# Side-chain replacements in a minibinder against a URI-domain protein

The target was a predicted endonuclease from Bacteroidota containing a URI domain, and the sequence studied may be one domain of that protein. The site spanned several strands and the helices and loops beside them, combining hydrophobic surface with charged side chains.

Target sequence: MCYCYILYSESLDKYYIGHSCESLQERLRKHLSNHKGFTSKAKDWIIIYFENFNSKIEAYKREREIKAWKSKSKIQKLIGEINQIEHPDL

Starting binder, a helical design of 87 residues: SGLKALRKIPREGERLHRKALKAYKKEKGAKAYIKKLAEQAEKIYDAIKASNLSEDIKQQAIQVYNIAMVTMGMMRYMLRLKELAAQ

Predicted structure:
Amino acid sequence: MCYCYILYSESLDKYYIGHSCESLQERLRKHLSNHKGFTSKAKDWIIIYFENFNSKIEAYKREREIKAWKSKSKIQKLIGEINQIEHPDL
Amino acid sequence: SGLKALRKIPREGERLHRKALKAYKKEKGAKAYIKKLAEQAEKIYDAIKASNLSEDIKQQAIQVYNIAMVTMGMMRYMLRLKELAAQ
């Protein structure tokens, strides 16, 4: 099982898009312990979105697709669509 | 007890999700409550990882906690967006 995922930092107001075939929990821990790279600029990264894939190639293809948007509003729309689907009127 | 408790993890993930959604809808104290739920989920994940369960059972349990973790993160994110919109 592989994933394409999106992190958000409240302090930076920035998104990070990645893929992994390890657990999202382990991947997040590595981002939070990272001393170099983009995600080292904050310590408040949270996972706000993921999609499941059967292969690394498909997860990486999705990562590239989302990165190619270069658009916070498209990322926000993607995340908002999932919220509408997963949040019934309770 | 350990194995039986871990086989309940799909239900525990659904319960954590429902609690986080309820806290989000109330908004009062939601960030603190979501943080507490995330800490509980972290402890359960560590117990799964350290267990002698089969890899298939571990993967199923980890998937449920992936969903719970992202649900709580998304609710914190949505609270942040509400704060920004109010300014």

All structures and outcomes were obtained by computation, not by experiment. Each round altered the best design so far, called the template, and was compared with it. Replacements always refer to the binder.

## 1. Tyr45→Thr, Met69→Ser, Arg76→His and Leu81→Thr

Following these four replacements, the complex was predicted to be far less stable. Tyr45, in helix 2, had hydrogen-bonded to target Ser23 and Glu26. In helix 3, Arg76 had rested against target Ile46, while Met69 and Leu81 only grazed the site. The variant could not be placed reliably. Smaller side chains may have left gaps, but no single replacement could be blamed.

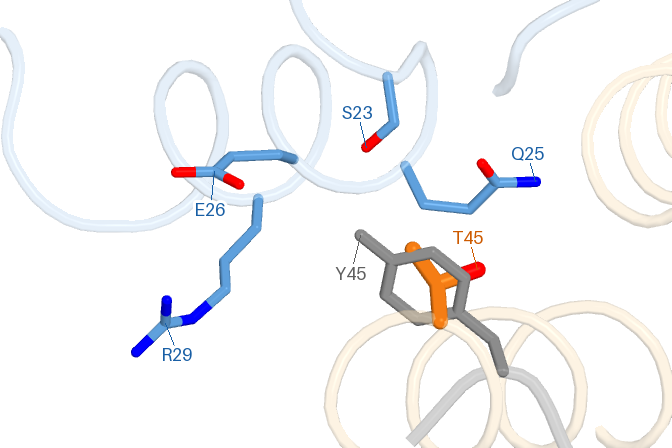
Tyr45→Thr, with the old side chain in gray, the new one in orange, and target Ser23, Gln25, Glu26 and Arg29 in blue. Throughout, dashed lines are the polar contacts of just the one model drawn; the discussion ignores those that don't recur across predictions.

## 2. Arg80→Glu

Introducing Arg80→Glu gave much looser predicted binding. This helix 3 arginine had lain against target Tyr8 and formed a salt bridge with target Glu10. No dependable model of the complex emerged, possibly because the new carboxylate repelled Glu10.

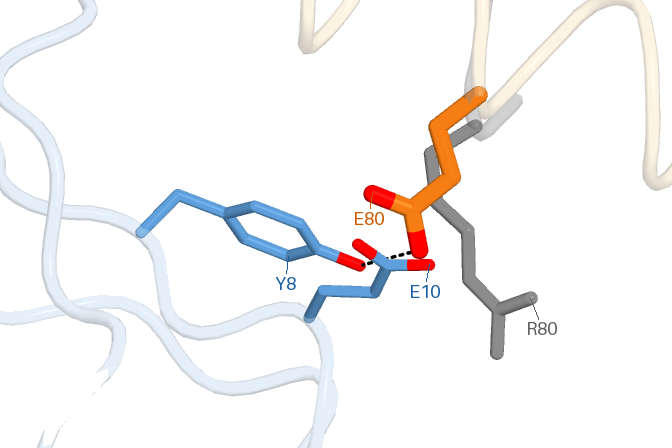
Arg80→Glu beside target Tyr8 and Glu10.

## 3. Pro10→Arg

For Pro10→Arg, the computed change in binding was a large increase, and the replacement was carried forward. Neither residue held a steady contact with the target, and packing elsewhere shifted only modestly, so the contacts did not explain the gain. Proline lacks the amide hydrogen needed for helical hydrogen bonding, and its removal may have steadied helix 1.

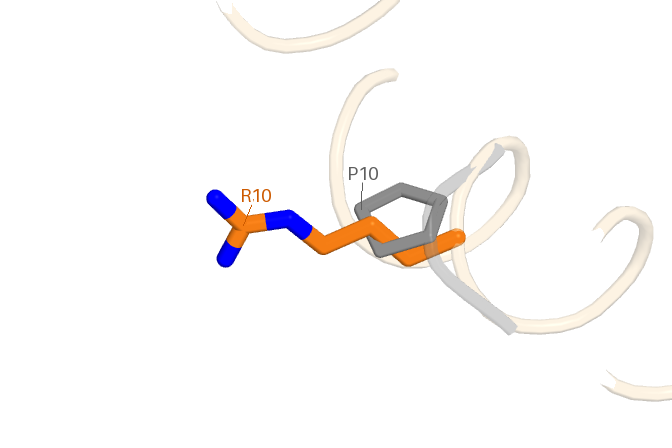
Pro10→Arg, with the old binder laid onto the new pose and no target residue near enough to draw.

## 4. Asp46→Glu

With Asp46→Glu in place, the binder was predicted to fall far short of the template. Asp46, in helix 2, had formed a salt bridge with target Arg29, whereas the glutamate lay near the like charge of target Glu26. One extra methylene apparently turned an attraction into a repulsion.

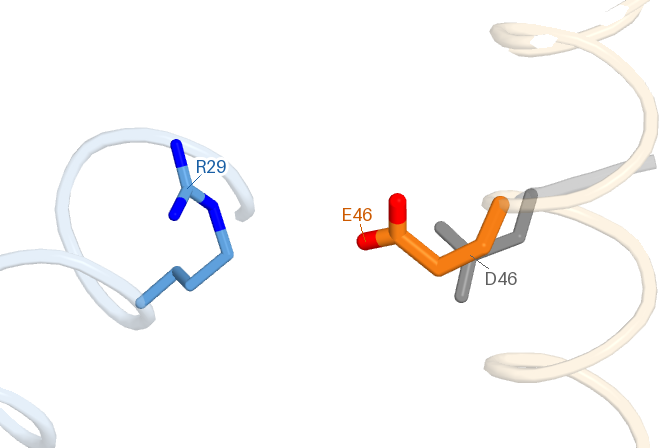
Asp46→Glu beside target Arg29.

## 5. Tyr77→Gly

The modelled consequence of Tyr77→Gly was greatly weakened binding. The tyrosine had nestled among target Tyr8, Tyr15, Ile48 and Ile79, hydrogen-bonding to Tyr15, and without it the binder's placement became uncertain. Glycine presumably left this hydrophobic patch uncovered and may also have loosened helix 3.

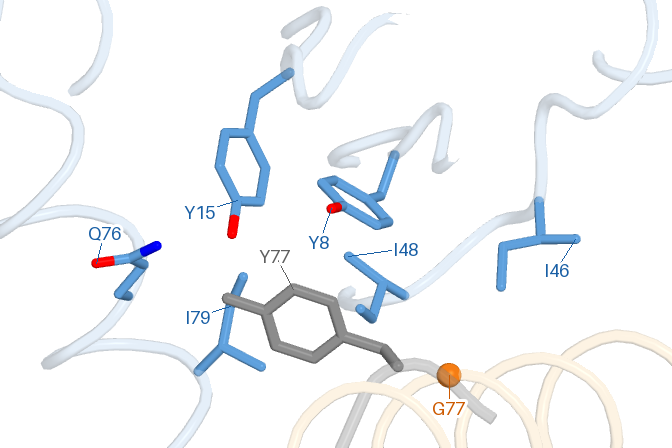
Tyr77→Gly among target Tyr8, Tyr15, Ile48 and Ile79.

## 6. Met75→Lys

Overall, Met75→Lys gave much poorer predicted binding. Met75, in helix 3, had no lasting contact with the target, and the variant yielded no reliable complex, so the contacts offered no explanation. A charge here may have disturbed the binder's own hydrophobic packing.

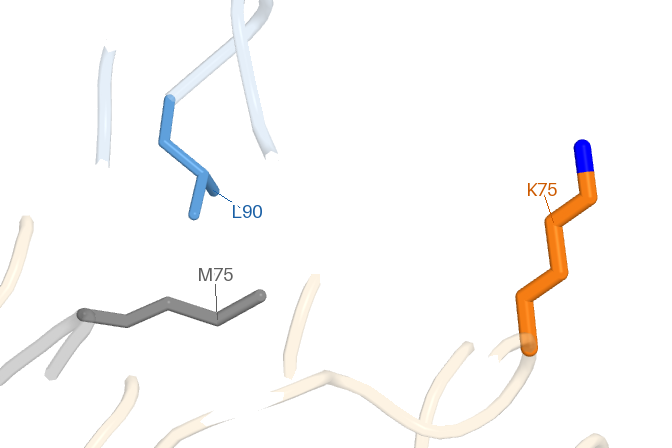
Met75→Lys near target Leu90, with the variant laid onto the earlier design's pose.

## 7. Arg80→Lys

After Arg80→Lys, the modelled complex was far less stable. Lysine still touched target Tyr8 and Glu10 but formed no salt bridge, and binder Tyr45 lost its hydrogen bond to target Ser23. In this template, positive charge alone seemed unable to stand in for arginine.

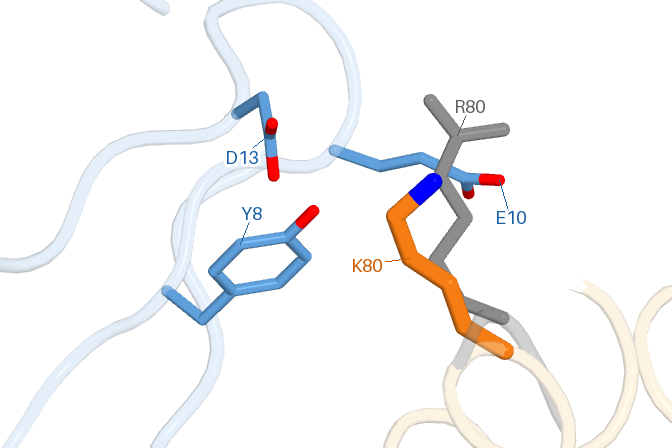
Arg80→Lys with target Tyr8, Glu10 and Asp13.

## 8. Val64→Tyr

When Val64→Tyr was introduced, predicted binding became much tighter, and the variant became the template. Valine had made no steady contact from helix 3, but the larger ring reached Leu90, the target's last residue. Binder Ile67, Thr71 and Leu81 also gained contacts with target Asp89, Gln84 and Gln76, respectively. The ring probably helped to secure the target's C-terminal tail.

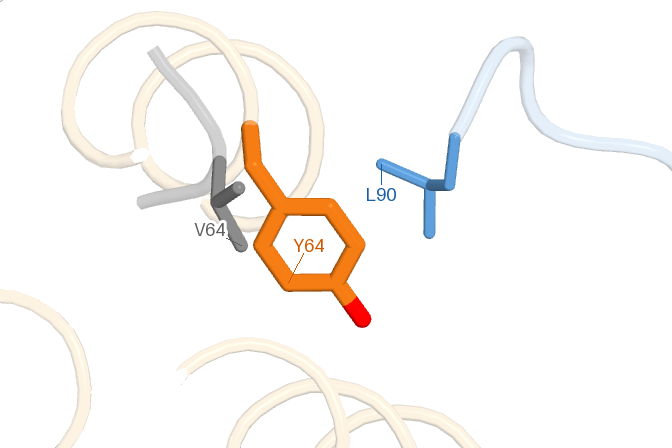
Val64→Tyr beside target Leu90.

## 9. Met69→Phe

For Met69→Phe, essentially no change in binding was computed, and the template was retained. This helix 3 position exchanged packing against target Gln25 for packing against target Leu28, apparently an even trade.

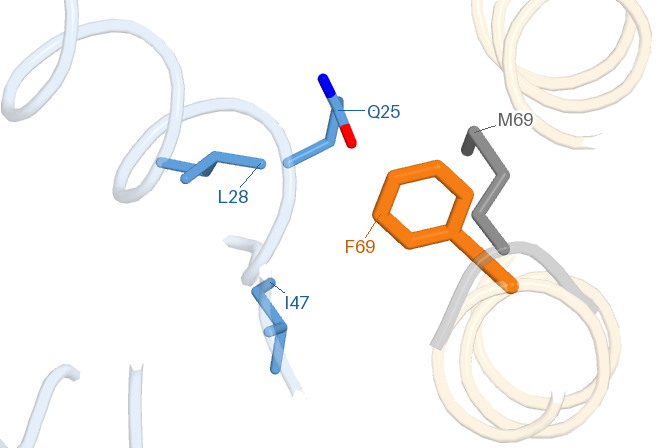
Met69→Phe with target Gln25, Leu28 and Ile47.

## 10. Arg80→Trp

Carrying Arg80→Trp, the binder was predicted to underperform the template. Tryptophan stayed against target Tyr8 and Glu10 and hydrogen-bonded to Tyr8, but the salt bridge disappeared. Binder Thr71 and Leu81 also lost their contacts with target Gln84 and Gln76, suggesting that the bulky indole disturbed the fit.

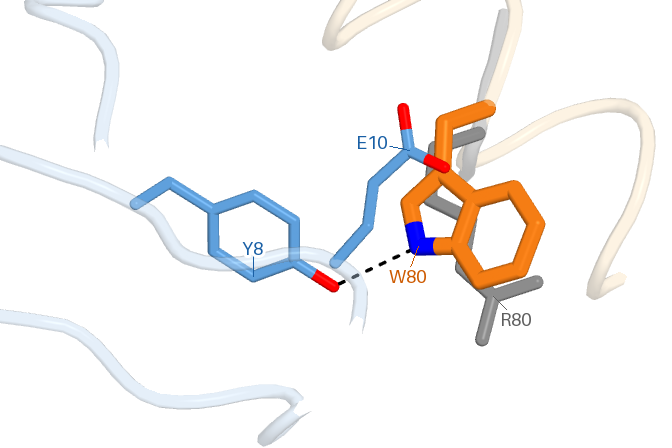
Arg80→Trp beside target Tyr8 and Glu10.

## 11. Tyr65→Phe

The expected consequence of Tyr65→Phe was preserved binding, and the template stayed as it was. Neither ring engaged the target steadily from this helix 3 position, so the hydroxyl appeared dispensable.

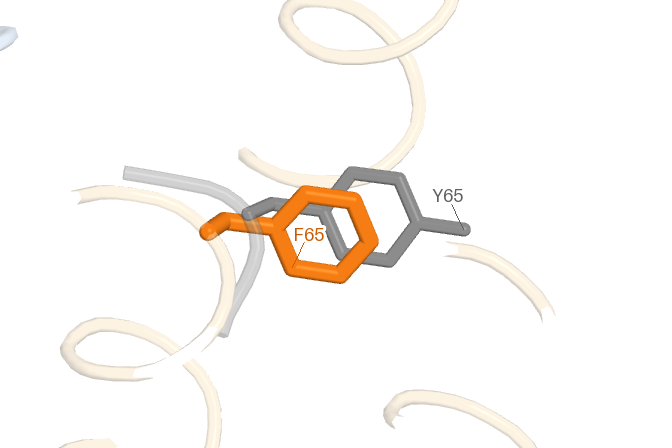
Tyr65→Phe, with no target residue close enough to draw.

## 12. Val70→Pro

The net result of Val70→Pro was much poorer predicted binding. Valine had sat against Ile47 and Phe50 of a target strand, and no trustworthy arrangement was found for the variant. Proline probably distorted helix 3 at the centre of the interface.

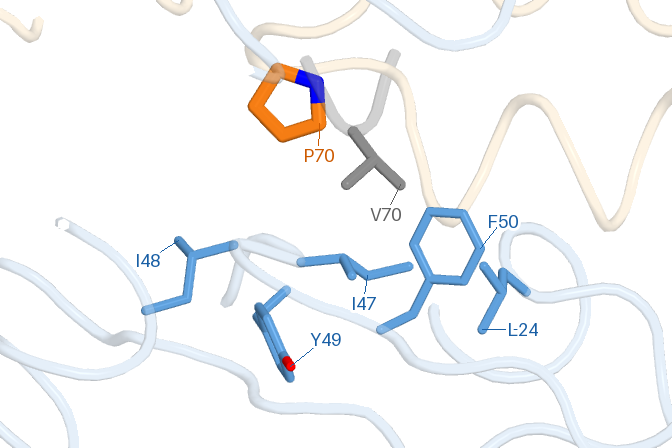
Val70→Pro near target Leu24, Ile47, Ile48, Tyr49 and Phe50, with the variant laid onto the earlier design's pose.

## 13. Tyr64→Arg

Following Tyr64→Arg, the complex was computed to be less stable. Arginine maintained contact with target Leu90 and added a hydrogen bond to its backbone. That bond seemingly did not compensate for losing a rigid aromatic face against the leucine.

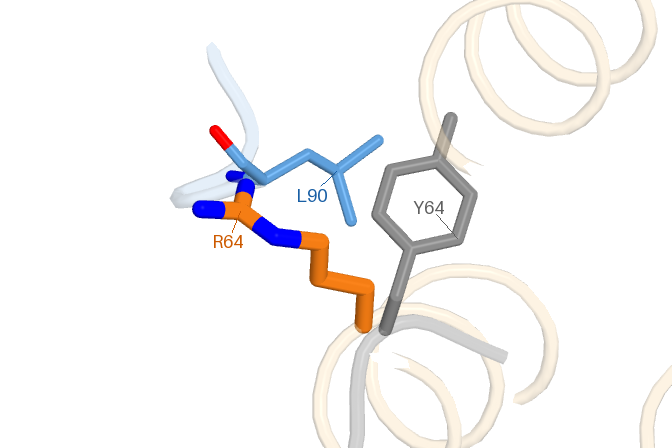
Tyr64→Arg beside target Leu90.

## 14. Gly13→Leu, Glu14→Arg, Tyr65→Phe and Met69→Phe

Introducing these four replacements gave tighter predicted binding, and all were carried forward. In helix 1, where Gly13 and Glu14 had lacked steady contacts, Leu13 brushed target Leu90, while Arg14 packed against it and hydrogen-bonded to its backbone. Binder Arg10 now did likewise. Phe65 met target Gln25, and Phe69 spanned target Gln25 and Leu28.

Each phenylalanine had been neutral alone, which pointed towards helix 1, where positive charge would suit the target's acidic tail. Cooperation among the replacements nevertheless remained possible.

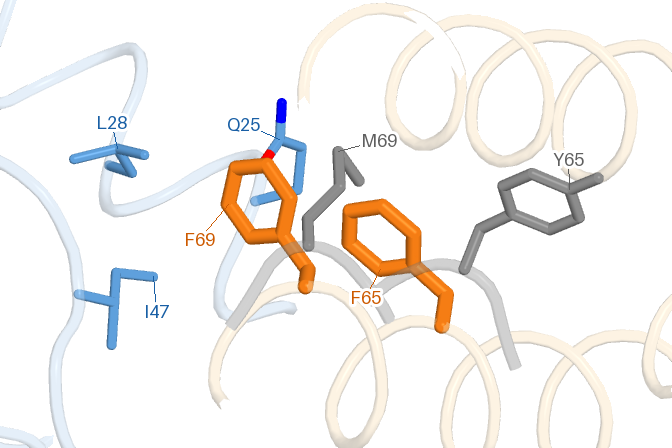
Met69→Phe and Tyr65→Phe with target Gln25, Leu28 and Ile47.

## 15. Tyr77→Phe

The computed change in binding for Tyr77→Phe was negligible, and tyrosine was kept. Phenylalanine lost the hydrogen bond to target Tyr15 but preserved the packing against target Tyr8, Tyr15, Ile48 and Ile79. Together with round 5, this suggested that the ring mattered more than its hydroxyl.

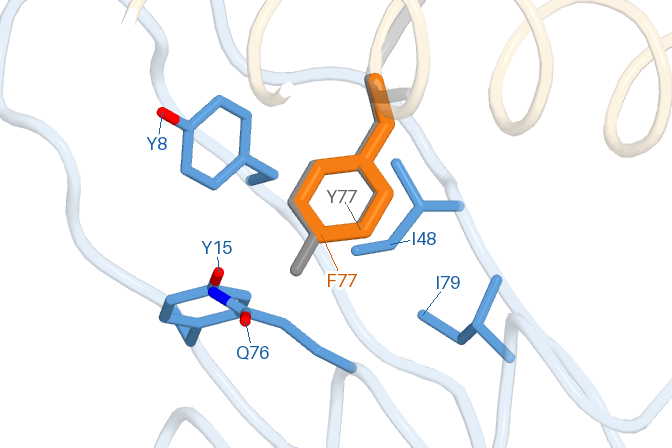
Tyr77→Phe among target Tyr8, Tyr15, Ile48, Gln76 and Ile79.

## 16. Glu42→Asp, Phe65→His, Phe69→His and Gly73→His

With these replacements in place, the binder fell below the template in predicted binding. In helix 2, the shorter Asp42 kept the hydrogen bond to target Gln25 but lost the salt bridge to target Arg29. His65 stayed against Gln25, His69 moved from target Gln25 and Leu28 to Ile47, and His73 pressed on target Ile46, which glycine had only skimmed. Polar rings may have suited this largely hydrophobic surface poorly, although no replacement was tested separately.

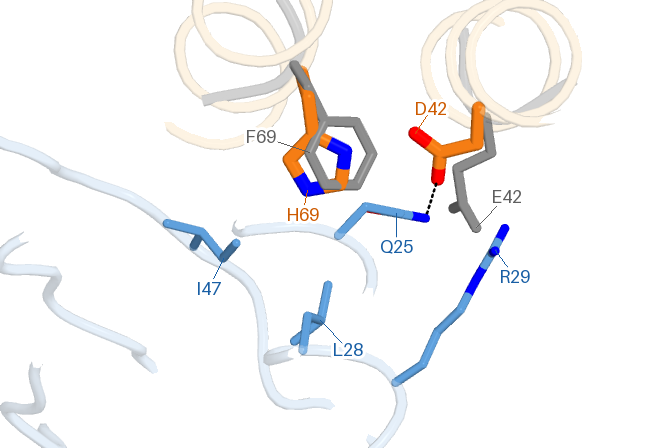
Phe69→His and Glu42→Asp with target Gln25, Leu28, Arg29 and Ile47.

## 17. Arg80→Leu

The modelled consequence of Arg80→Leu was preserved binding, and arginine was retained. Leucine lay against target Tyr8 and Glu10 without a salt bridge, and binder Glu83 no longer approached the like charge of Glu10. The bridge therefore seemed dispensable here. The contacts did not explain why leucine was tolerated when lysine and tryptophan were not, though those had been tested on earlier templates.

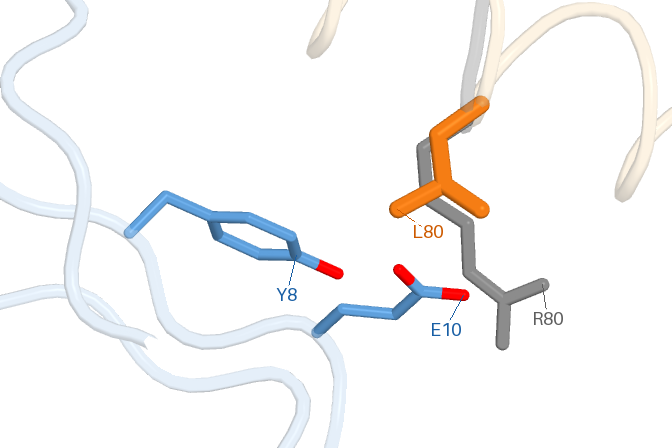
Arg80→Leu beside target Tyr8 and Glu10.

## 18. Glu42→Asp, Tyr64→Arg, Val70→Ala and Tyr77→Glu

Taken together, these replacements gave poorer predicted binding. Val70 had covered the target strand from Ile47 to Phe50, whereas alanine reached only Phe50. Glu77 kept the hydrogen bond to target Tyr15 but lost contact with target Ile79. Arg64 remained against target Leu90 and bonded to the backbone of target Asp89, and Asp42 this time retained the salt bridge to target Arg29. Reduced hydrophobic packing was a plausible cause, but it could not be assigned to one position.

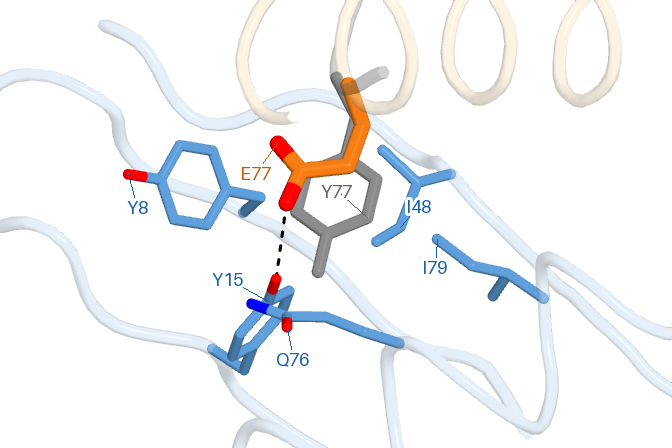
Tyr77→Glu among target Tyr8, Tyr15, Ile48, Gln76 and Ile79.

## 19. Tyr24→Glu, Tyr64→Glu, Ala68→Leu and Arg76→Leu

After these replacements, the predicted complex was less stable. Tyr24, in helix 1, had rested on target Ile85, and Tyr64 and Ala68 on target Leu90, but none of their successors held a steady contact. Binder Arg10 also released Leu90, while Leu76 preserved the contact with target Ile46. The glutamates may have repelled the acidic tail, or Leu68 may have crowded it.

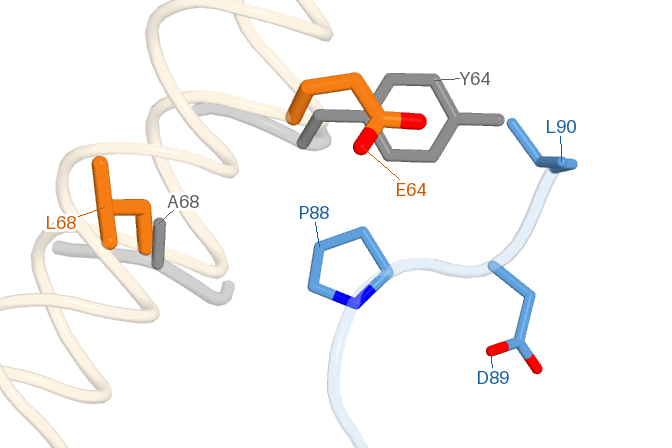
Tyr64→Glu and Ala68→Leu with target Pro88, Asp89 and Leu90.

## The resulting design and the target's preferences

The best design came from round 14 and was predicted to bind far better than the start. It carried Pro10→Arg, Gly13→Leu, Glu14→Arg, Val64→Tyr, Tyr65→Phe and Met69→Phe.

Final sequence: SGLKALRKIRRELRRLHRKALKAYKKEKGAKAYIKKLAEQAEKIYDAIKASNLSEDIKQQAIQYFNIAFVTMGMMRYMLRLKELAAQ

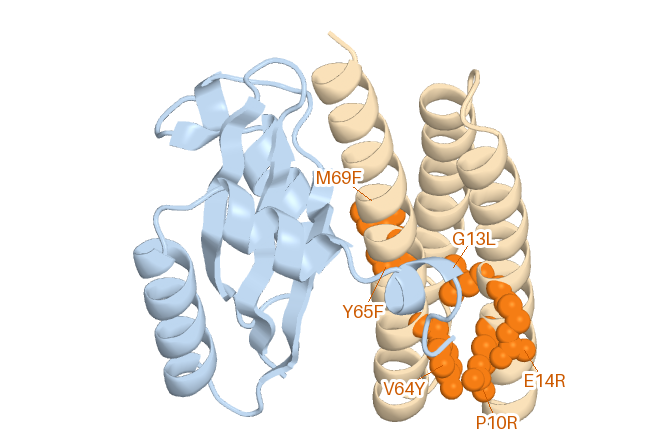
The whole final complex, with the target in pale blue, the binder in pale orange and the side chains that differ from the start as orange spheres.

The predictions favored a hydrophobic centre on helix 3, with binder Val70 against the target strand from Ile47 to Phe50, and tyrosine or phenylalanine at position 77 among target Tyr8, Tyr15, Ile48 and Ile79. They also favored holding the target's tail at Leu90 with tyrosine at binder position 64, accompanied in the best design by arginines at 10 and 14.

At the polar edges, the models preferred aspartate over glutamate at binder position 46, opposite target Arg29. At position 80 they preferred arginine over glutamate, lysine or tryptophan, although leucine matched it in the final template. Positions 65 and 69 accepted phenylalanine.

The predictions disfavored proline at binder positions 10 and 70, glycine at 77, lysine at 75 and arginine at 64. Less certainly, because the evidence came from combined replacements, they argued against acidic side chains facing the target's tail and against smaller or more polar ones over its hydrophobic centre.